# Reshaping a nanobody against a metal-sulfur cluster assembly factor

The starting design is a 114-residue nanobody that the predictions cannot place on its target with any confidence. That target is a metal-sulfur cluster assembly factor from Bacteroidota, or possibly one domain of it. All structures, and the binding outcomes drawn from them, are computed rather than measured.

Target sequence: METKAPDTLERVLETLKYIIDPEIGINIVDLGLVYKVTAEEERIYIELTLTTKGCPMSGTITTATQQILKRMFPTHGIEVELVWWPMWSPELITDEGRRQLDKM

Starting nanobody: QVQLQESGGGLVQAGGSLRLSCAASGSIFSRAAMGWYRQAPGKQREFVAISQVVLIAYAGSVKGRFTISRDNAKNTVYLQMNSLEPEDTAVYYCNVKIDGVRYWGQGTQVTVSA

Here is the predicted structure of the unmutated complex.
């Protein structure tokens, strides 16, 4: 059997790509909304931002992030924090995010 | 074709510091994910740190002690390792992911003595 145990940090980052910003249609990692990830033995800590401060979707994205991480990592405490500094700008979009935007 | 060259490894006593460098040949990788992995004897390779645009991620075991940084003009990523412990002993590998393909360096040995 050639099974390899997945790295927790890698699994967290891939899981975050399932969360789509509903305004733009790009996942939050490639849109540059994830500022910090720390994957500890029993704790996962995430810092997120949004493209606009005061966006009505802020609670939705934060809740979706907590819910999917709790489902995928049931033995970890999940902390998700919204941060506003540095202010998000399109320059934070990854190469993959830019490629997806070009297809739209 | 991407080639990665790590440097900066060596022998250091516990509590000491080292700075690893990884230079990428060819293209400038300003928006690509670049990172550091390590593999200790008898263990599987593990993620240490990743940098992609604004995103910075660390394994919990190195939080507060290690800092990843990039110099896009030199196409180089760094790992500043402070407060080193014997448990940090490993071969450290640089990595970049481009279009779904991971490219790896040959590794640099870091050994932390008690």
């Amino acid at each position: 059997m050639e099974t390899k145990a997945p790295d927790t940090l890698e699994r967290v980052l891939e899981t975050l790509k399932y969360i789509i910003d509903p305004e733009i249609g790009i996942n939050i990692v490639d849109l540059g909304l994830v500022y910090k990830v720390t994957a500890e033995e029993e704790r996962i800590y995430i810092e997120l931002t949004l493209t606009t401060k005061g966006c009505p979707m802020s609670g939705t994205i934060t809740t979706a992030t907590q819910q999917i991480l709790k489902r995928m990592f049931p033995t970890h405490g999940i902390e998700v924090e919204l941060v506003w500094w540095p202010m998000w700008s399109p320059e934070l979009i990854t190469d993959e995010g830019r490629r997806q935007l070009d297809k739209m | 074709q991407v080639q990665l060259q790590e440097s900066g490894g060596g022998l250091v006593q516990a509590g000491g510091s080292l700075r690893l460098s990884c230079a990428a040949s060819g293209s400038i990788f300003s928006r690509a994910a670049m990172g550091w992995y390590r593999q200790a004897p008898g263990k599987q390779r593990e993620f240490v740190a990743i940098s992609q645009v604004v995103l910075i991620a660390y394994a919990g075991s190195v939080k507060g002690r290690f800092t990843i940084s990039r110099d896009n003009a030199k196409n180089t990523v760094y790992l500043q390792m402070n407060s080193l412990e014997p448990e940090d002993t490993a071969v450290y590998y640089c990595n970049v992911k481009i279009d779904g393909v991971r490219y790896w360096g040959q590794g640099t040995q870091v050994t932390v003595s008690a």

Numbering runs sequentially along each chain, not by an antibody scheme. All substitutions are in the nanobody, whose three variable loops are CDR1, CDR2 and CDR3.

## Round 1: Arg31Tyr + Asp99Ser

Problem: Arg31 in CDR1 and Asp99 in CDR3 have no reliable contacts yet. What happens when both lose their charge?

Solution: Computed binding goes down. The variant also lacks a dependable pose, so no contacts explain the drop. The starting design stays.

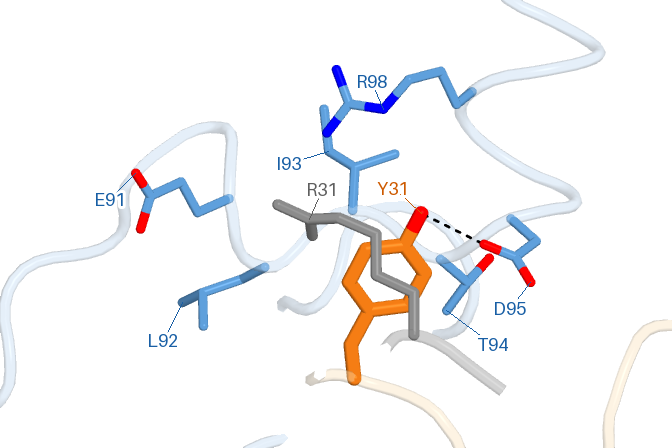
Arg31Tyr beside target Glu91 to Asp95 and Arg98, with the old side chain gray, the new one orange and target residues blue. Each close-up shows one of several predicted models, with close polar atoms joined by dashes; the text goes by what most predictions agree on, which may be fewer bonds.

## Round 2: Val53Ser

Problem: Val53 in CDR2 likewise has no established partner. How does a small polar side chain fare here?

Solution: The substitution is expected to help, and it is kept. A credible pose appears, with Ser53 hydrogen-bonded to the backbone of target Leu92. That bond may help settle the loop.

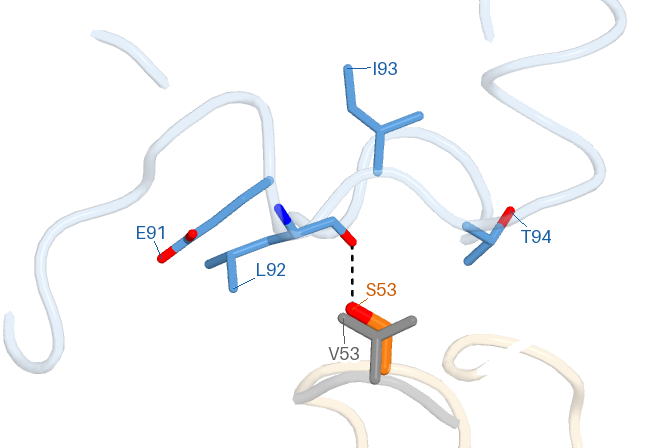
Val53Ser beside target Glu91, Leu92, Ile93 and Thr94.

## Round 3: Ser53Gly + Ile56Arg

Problem: Ser53 bonds to target Leu92, while Ile56, also in CDR2, makes backbone hydrogen bonds with Tyr35 and Val37 in a target strand. What do glycine and arginine do here?

Solution: The pair is expected to reduce affinity sharply and is dropped. The pose becomes uncertain. Glycine removes the hydroxyl and may loosen the loop, while arginine adds positive charge near target Lys36; either could be responsible.

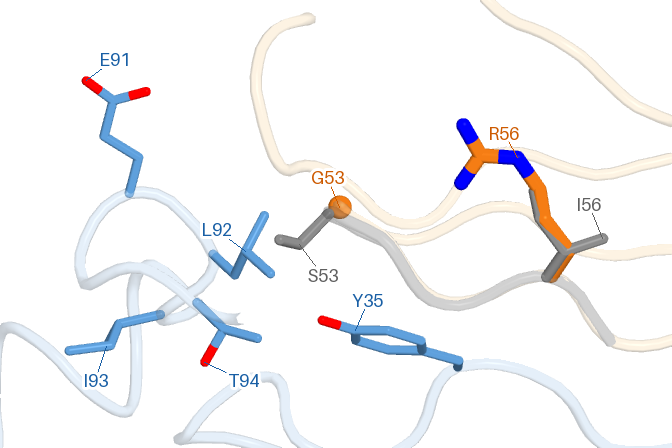
Ser53Gly + Ile56Arg with target Tyr35 and Glu91 to Thr94.

## Round 4: Arg31Leu + Leu55Val

Problem: Arg31 now hydrogen-bonds to the backbone of target Ile93, touches Thr94 and forms a salt bridge with Asp95. In CDR2, Leu55 rests against target Val34 and Lys36. How do leucine and valine compare?

Solution: Computed binding falls steeply, leaving the Ser53 design ahead. No reliable pose survives. Leucine cannot make arginine's polar side-chain contacts and valine has less reach than leucine, but this round cannot divide the blame.

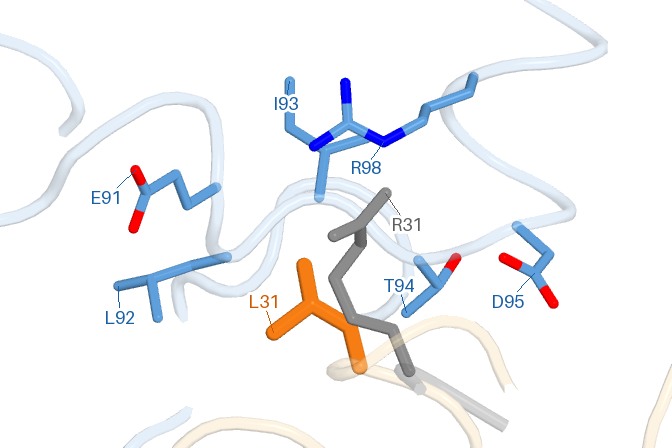
Arg31Leu beside target Glu91 to Asp95 and Arg98.

## Round 5: Ser53Val + Ile56Glu

Problem: Ser53 holds its bond to target Leu92, and Ile56 pairs with the target strand. What follows from restoring valine and adding an acid?

Solution: Together they are expected to enhance affinity, and both carry forward. Val53 lies against target Leu92, and Glu56 keeps the backbone bonds. The nanobody's Arg31 trades its salt bridge with target Asp95 for simple contact and approaches target Arg98, while its Ala32 loses a backbone bond to Asp95.

This design differs from the start only by Glu56, so that substitution accounts for the gain over the start. The contacts do not show why.

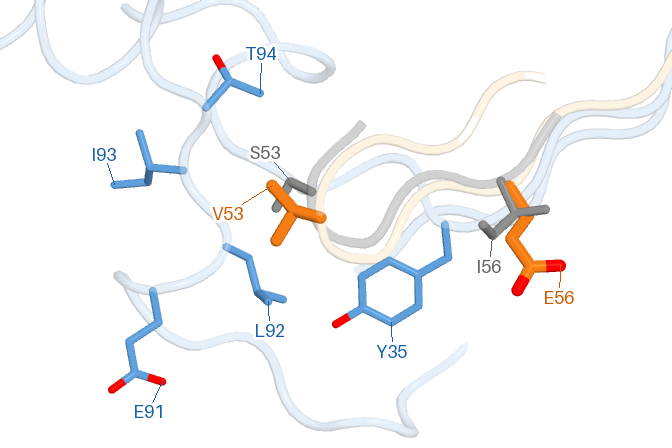
Ser53Val + Ile56Glu with target Tyr35 and Glu91 to Thr94.

## Round 6: Leu55Phe

Problem: Leu55 sits against target Val34 and Lys36. What does an aromatic ring do in its place?

Solution: It is expected to hurt badly, so leucine stays. The nanobody can no longer be placed reliably, perhaps because the broad, rigid ring fits poorly beside the strand.

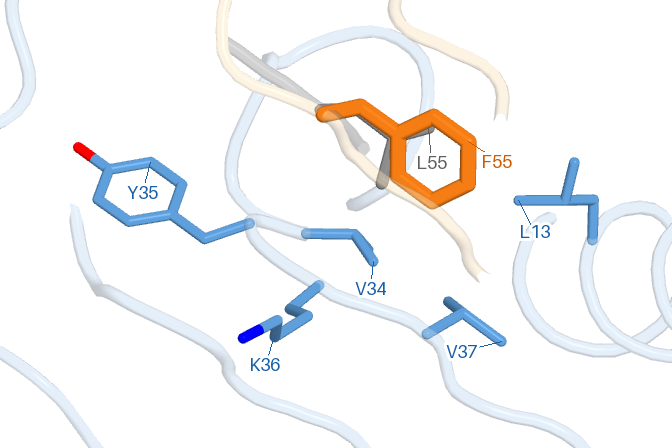
Leu55Phe with target Leu13 and Val34 to Val37.

## Round 7: Leu55Ile

Problem: Isoleucine matches leucine in size but branches nearer the backbone. How does it suit the spot by target Val34 and Lys36?

Solution: Computed binding again goes down a long way, and the substitution is discarded. The pose is lost here too. Since both a larger residue and an equal-sized one fare poorly, leucine's particular shape probably matters.

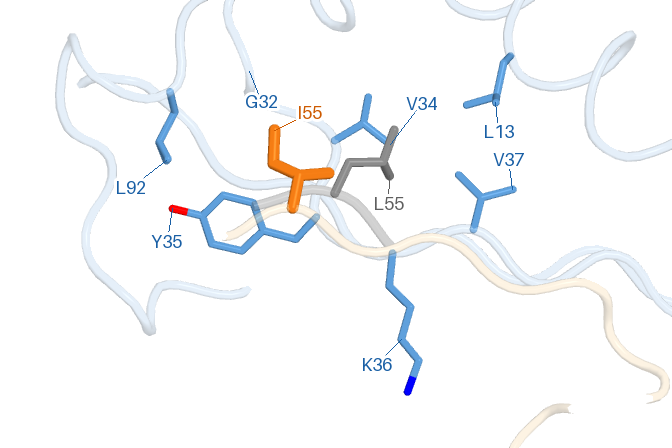
Leu55Ile with target Leu13, Gly32, Val34 to Val37 and Leu92.

## Round 8: Val54Ile

Problem: Val54 in CDR2 touches target Tyr35 and Leu92. What difference does one more carbon make?

Solution: Predicted binding goes up, making this the best design so far. Ile54 meets the same two residues and plausibly fills the hydrophobic space between them more completely.

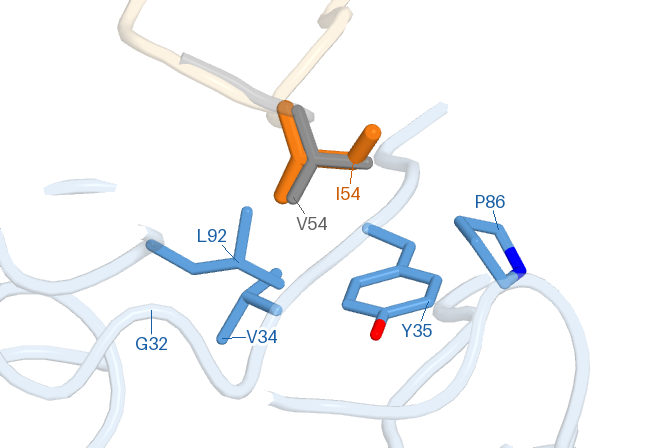
Val54Ile with target Gly32, Val34, Tyr35, Pro86 and Leu92.

## Round 9: Gln52Glu + Ile98Arg

Problem: Gln52 in CDR2 leans on target Thr94, and Ile98 in CDR3 has no lasting target contact. What happens when both become charged?

Solution: The pair is expected to help and is retained. Glu52 still touches target Thr94 but lies near the like-charged Asp30. The nanobody's new Arg98 finds no steady partner, while its Arg31 regains the salt bridge with target Asp95. That bridge may contribute, but neither substitution can be credited alone.

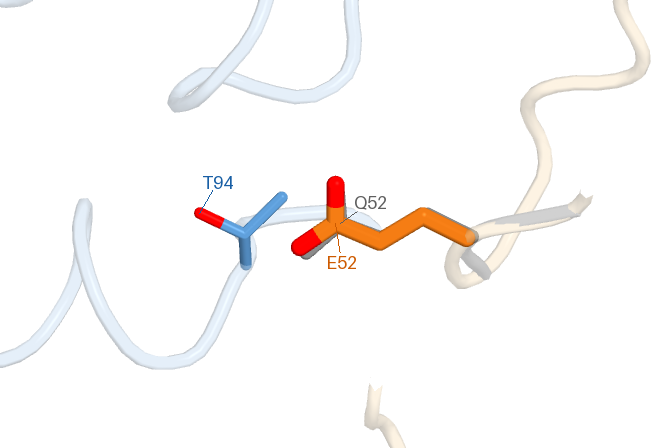
Gln52Glu beside target Thr94.

## Round 10: Ile28Asn + Ala32Asn

Problem: Neither Ile28 nor Ala32 in CDR1 has a steady hold on the target. How do two asparagines fare?

Solution: They are expected to enhance affinity, and both join the best design so far. Asn28 makes no lasting contact, but Asn32 touches and hydrogen-bonds to target Asp95. The nanobody's Arg31 swaps its salt bridge for a backbone hydrogen bond with Asp95, and its Arg98 takes over the bridge. Its Asp99 also comes near the like-charged target Glu96. The richer network around Asp95 is a plausible cause, though the two substitutions are not separated.

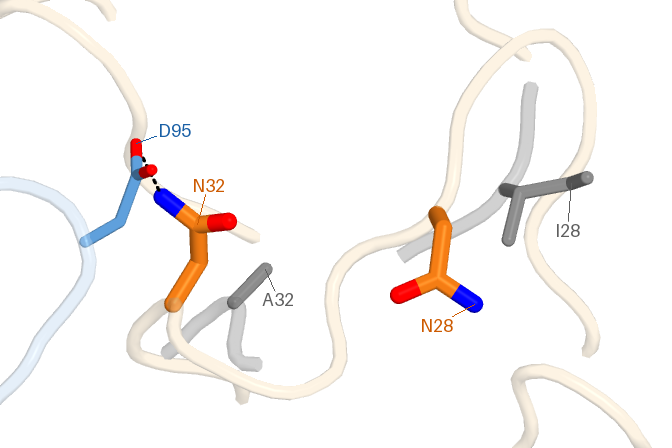
Ile28Asn + Ala32Asn with target Asp95.

## Round 11: Glu52Gly + Ala57Leu

Problem: Glu52 touches target Thr94 near Asp30, and Ala57 in CDR2 nestles against target Leu9, Leu13 and Val37. What if the first shrinks and the second grows?

Solution: Computed binding drops heavily, so neither is kept. The placement becomes unreliable. Leucine may overfill alanine's space, or glycine may make the loop too flexible.

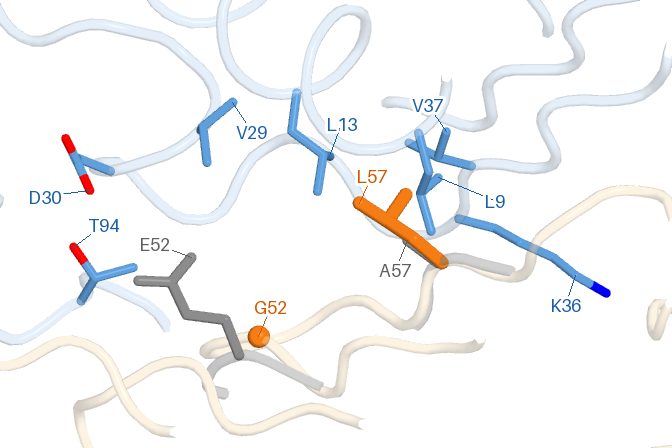
Glu52Gly + Ala57Leu laid onto the earlier design's pose, with target Leu9, Leu13, Asp30, Val37 and Thr94.

## Round 12: Leu55Ile + Ala57Met

Problem: Leu55 contacts target Val34 and Lys36, and Ala57 faces target Leu9, Leu13 and Val37. How does isoleucine fare alongside a flexible methionine?

Solution: The combination is expected to hurt greatly and is set aside. No trustworthy pose remains. Ile55 alone had a similar effect earlier, so we learn only that methionine does not rescue it.

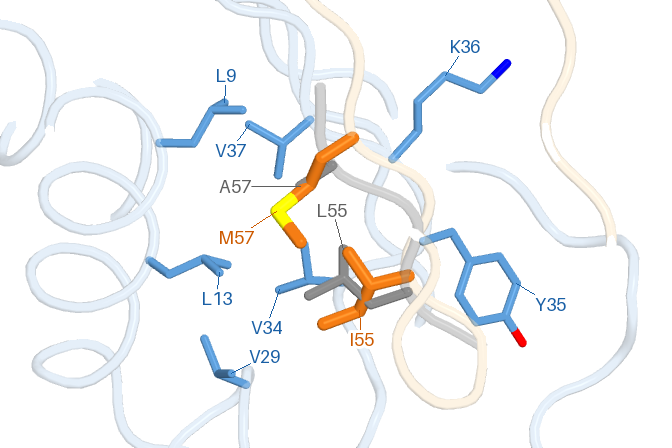
Leu55Ile + Ala57Met with target Leu9, Leu13, Val29 and Val34 to Val37.

## Round 13: Ile54Asp + Leu55Pro

Problem: Ile54 lies against target Tyr35 and Leu92, and Leu55 against target Val34 and Lys36. What do an acid and a proline bring?

Solution: A large reduction in affinity is expected, and the best design so far stands. The pose dissolves. Aspartate would put charge on a hydrophobic patch, and proline could distort the backbone just before it pairs with the target; both are plausible causes.

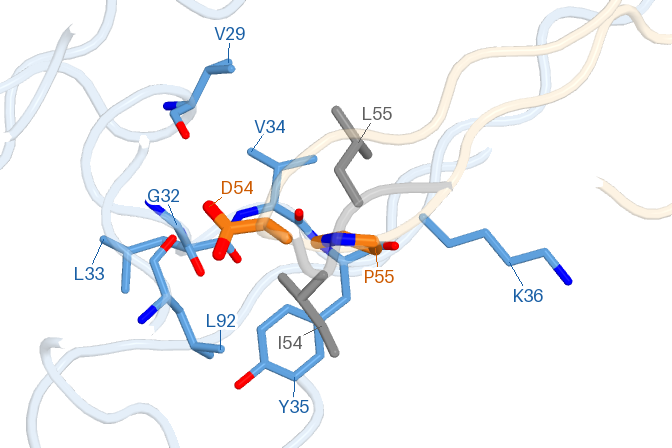
Ile54Asp + Leu55Pro laid onto the earlier design's pose, with target Val29, Gly32 to Lys36 and Leu92.

## Round 14: Arg31Ser

Problem: Arg31 hydrogen-bonds to the backbones of target Glu91, Ile93 and Asp95 and touches Thr94, Asp95 and the like-charged target Arg98. What changes with a short, neutral serine?

Solution: Computed binding goes far down, so arginine remains. Ser31 keeps only the backbone bond and contact with target Asp95, and the nanobody's Asn32 and Arg98 both lose their grip on that residue. Arginine's reach seems to support the whole network, outweighing any repulsion.

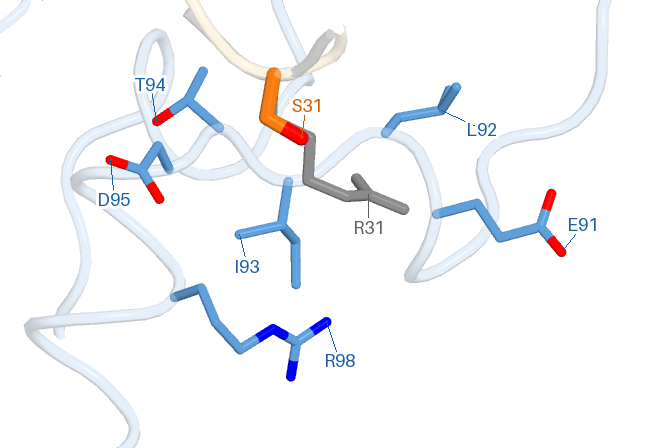
Arg31Ser beside target Glu91 to Asp95 and Arg98.

## Round 15: Ile54Thr + Glu56Gln

Problem: Ile54 touches target Tyr35 and Leu92, while Glu56 pairs with the backbone of target Tyr35 and Val37. What if one becomes polar and the other neutral?

Solution: This is expected to hurt, and it is not adopted. Both positions keep their partners, so the contacts alone do not explain it. Threonine's smaller hydrophobic surface or the lost charge could be at fault.

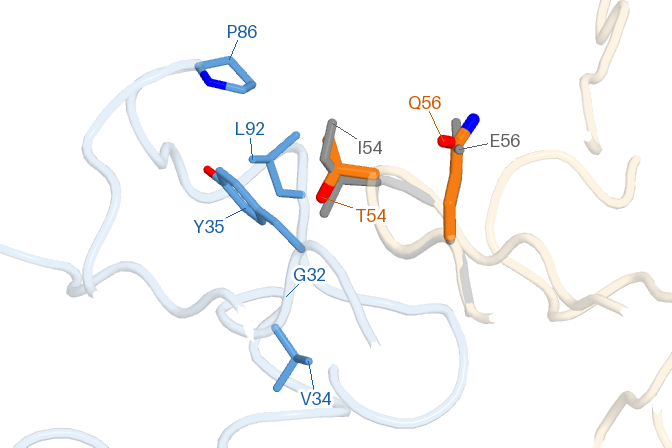
Ile54Thr + Glu56Gln with target Gly32, Val34, Tyr35, Pro86 and Leu92.

## Round 16: Val53Phe

Problem: Val53 now rests on target Leu92 and Thr94. How does a much larger hydrophobic side chain compare?

Solution: Phenylalanine is expected to reduce affinity substantially, so valine stays. The ring touches target Glu91 and Leu92 but leaves Thr94. The nanobody's Arg31 regains its salt bridge with target Asp95, and its Tyr58 meets target Lys36. However, Arg31 loses its backbone bond to Asp95 and its contact with target Arg98, and Asn32 loses its hydrogen bond to Asp95. The extra bulk probably displaces CDR1.

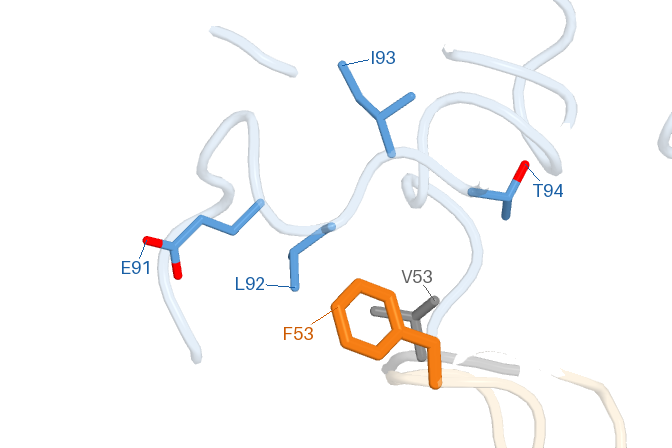
Val53Phe beside target Glu91, Leu92, Ile93 and Thr94.

## What this target wants from a binder

The best design overall comes from round 10 and carries Ile28Asn + Ala32Asn + Gln52Glu + Val54Ile + Ile56Glu + Ile98Arg. Its modelled interface is confident, and its computed binding is far better than the start's.

Final nanobody: QVQLQESGGGLVQAGGSLRLSCAASGSNFSRNAMGWYRQAPGKQREFVAISEVILEAYAGSVKGRFTISRDNAKNTVYLQMNSLEPEDTAVYYCNVKRDGVRYWGQGTQVTVSA

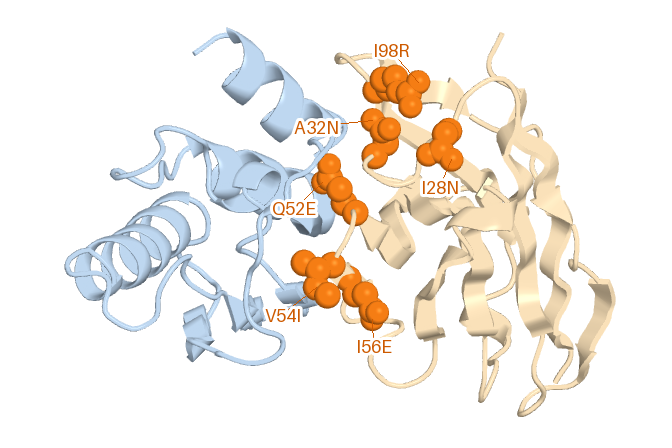
The whole final complex, with the target pale blue, the nanobody pale orange and side chains that differ from the start as orange spheres.

The predictions favor a binder that pairs backbone to backbone with the target's strand, as Glu56, Tyr58 and framework Gly60 do along target Tyr35, Val37 and Ala39. Beside that strand, the nanobody's Phe47, Ile50 and Ala57 cover the helix bearing target Leu9 and Leu13, and its Lys63 forms a salt bridge with target Glu40.

In CDR2, they favor a small residue at 53, isoleucine at 54, leucine specifically at 55 and glutamate at 56. Alanine is the cautious choice at 57, although larger residues appear only in paired substitutions.

Around target Glu91 to Asp95, they favor long, hydrogen-bonding Arg31, supported by the nanobody's Asn32 and Arg98, each introduced with a second substitution. They argue against shortening residue 31, putting an aromatic ring at 53 or replacing Leu55 even with a close relative, and, less firmly, against a polar residue at 54.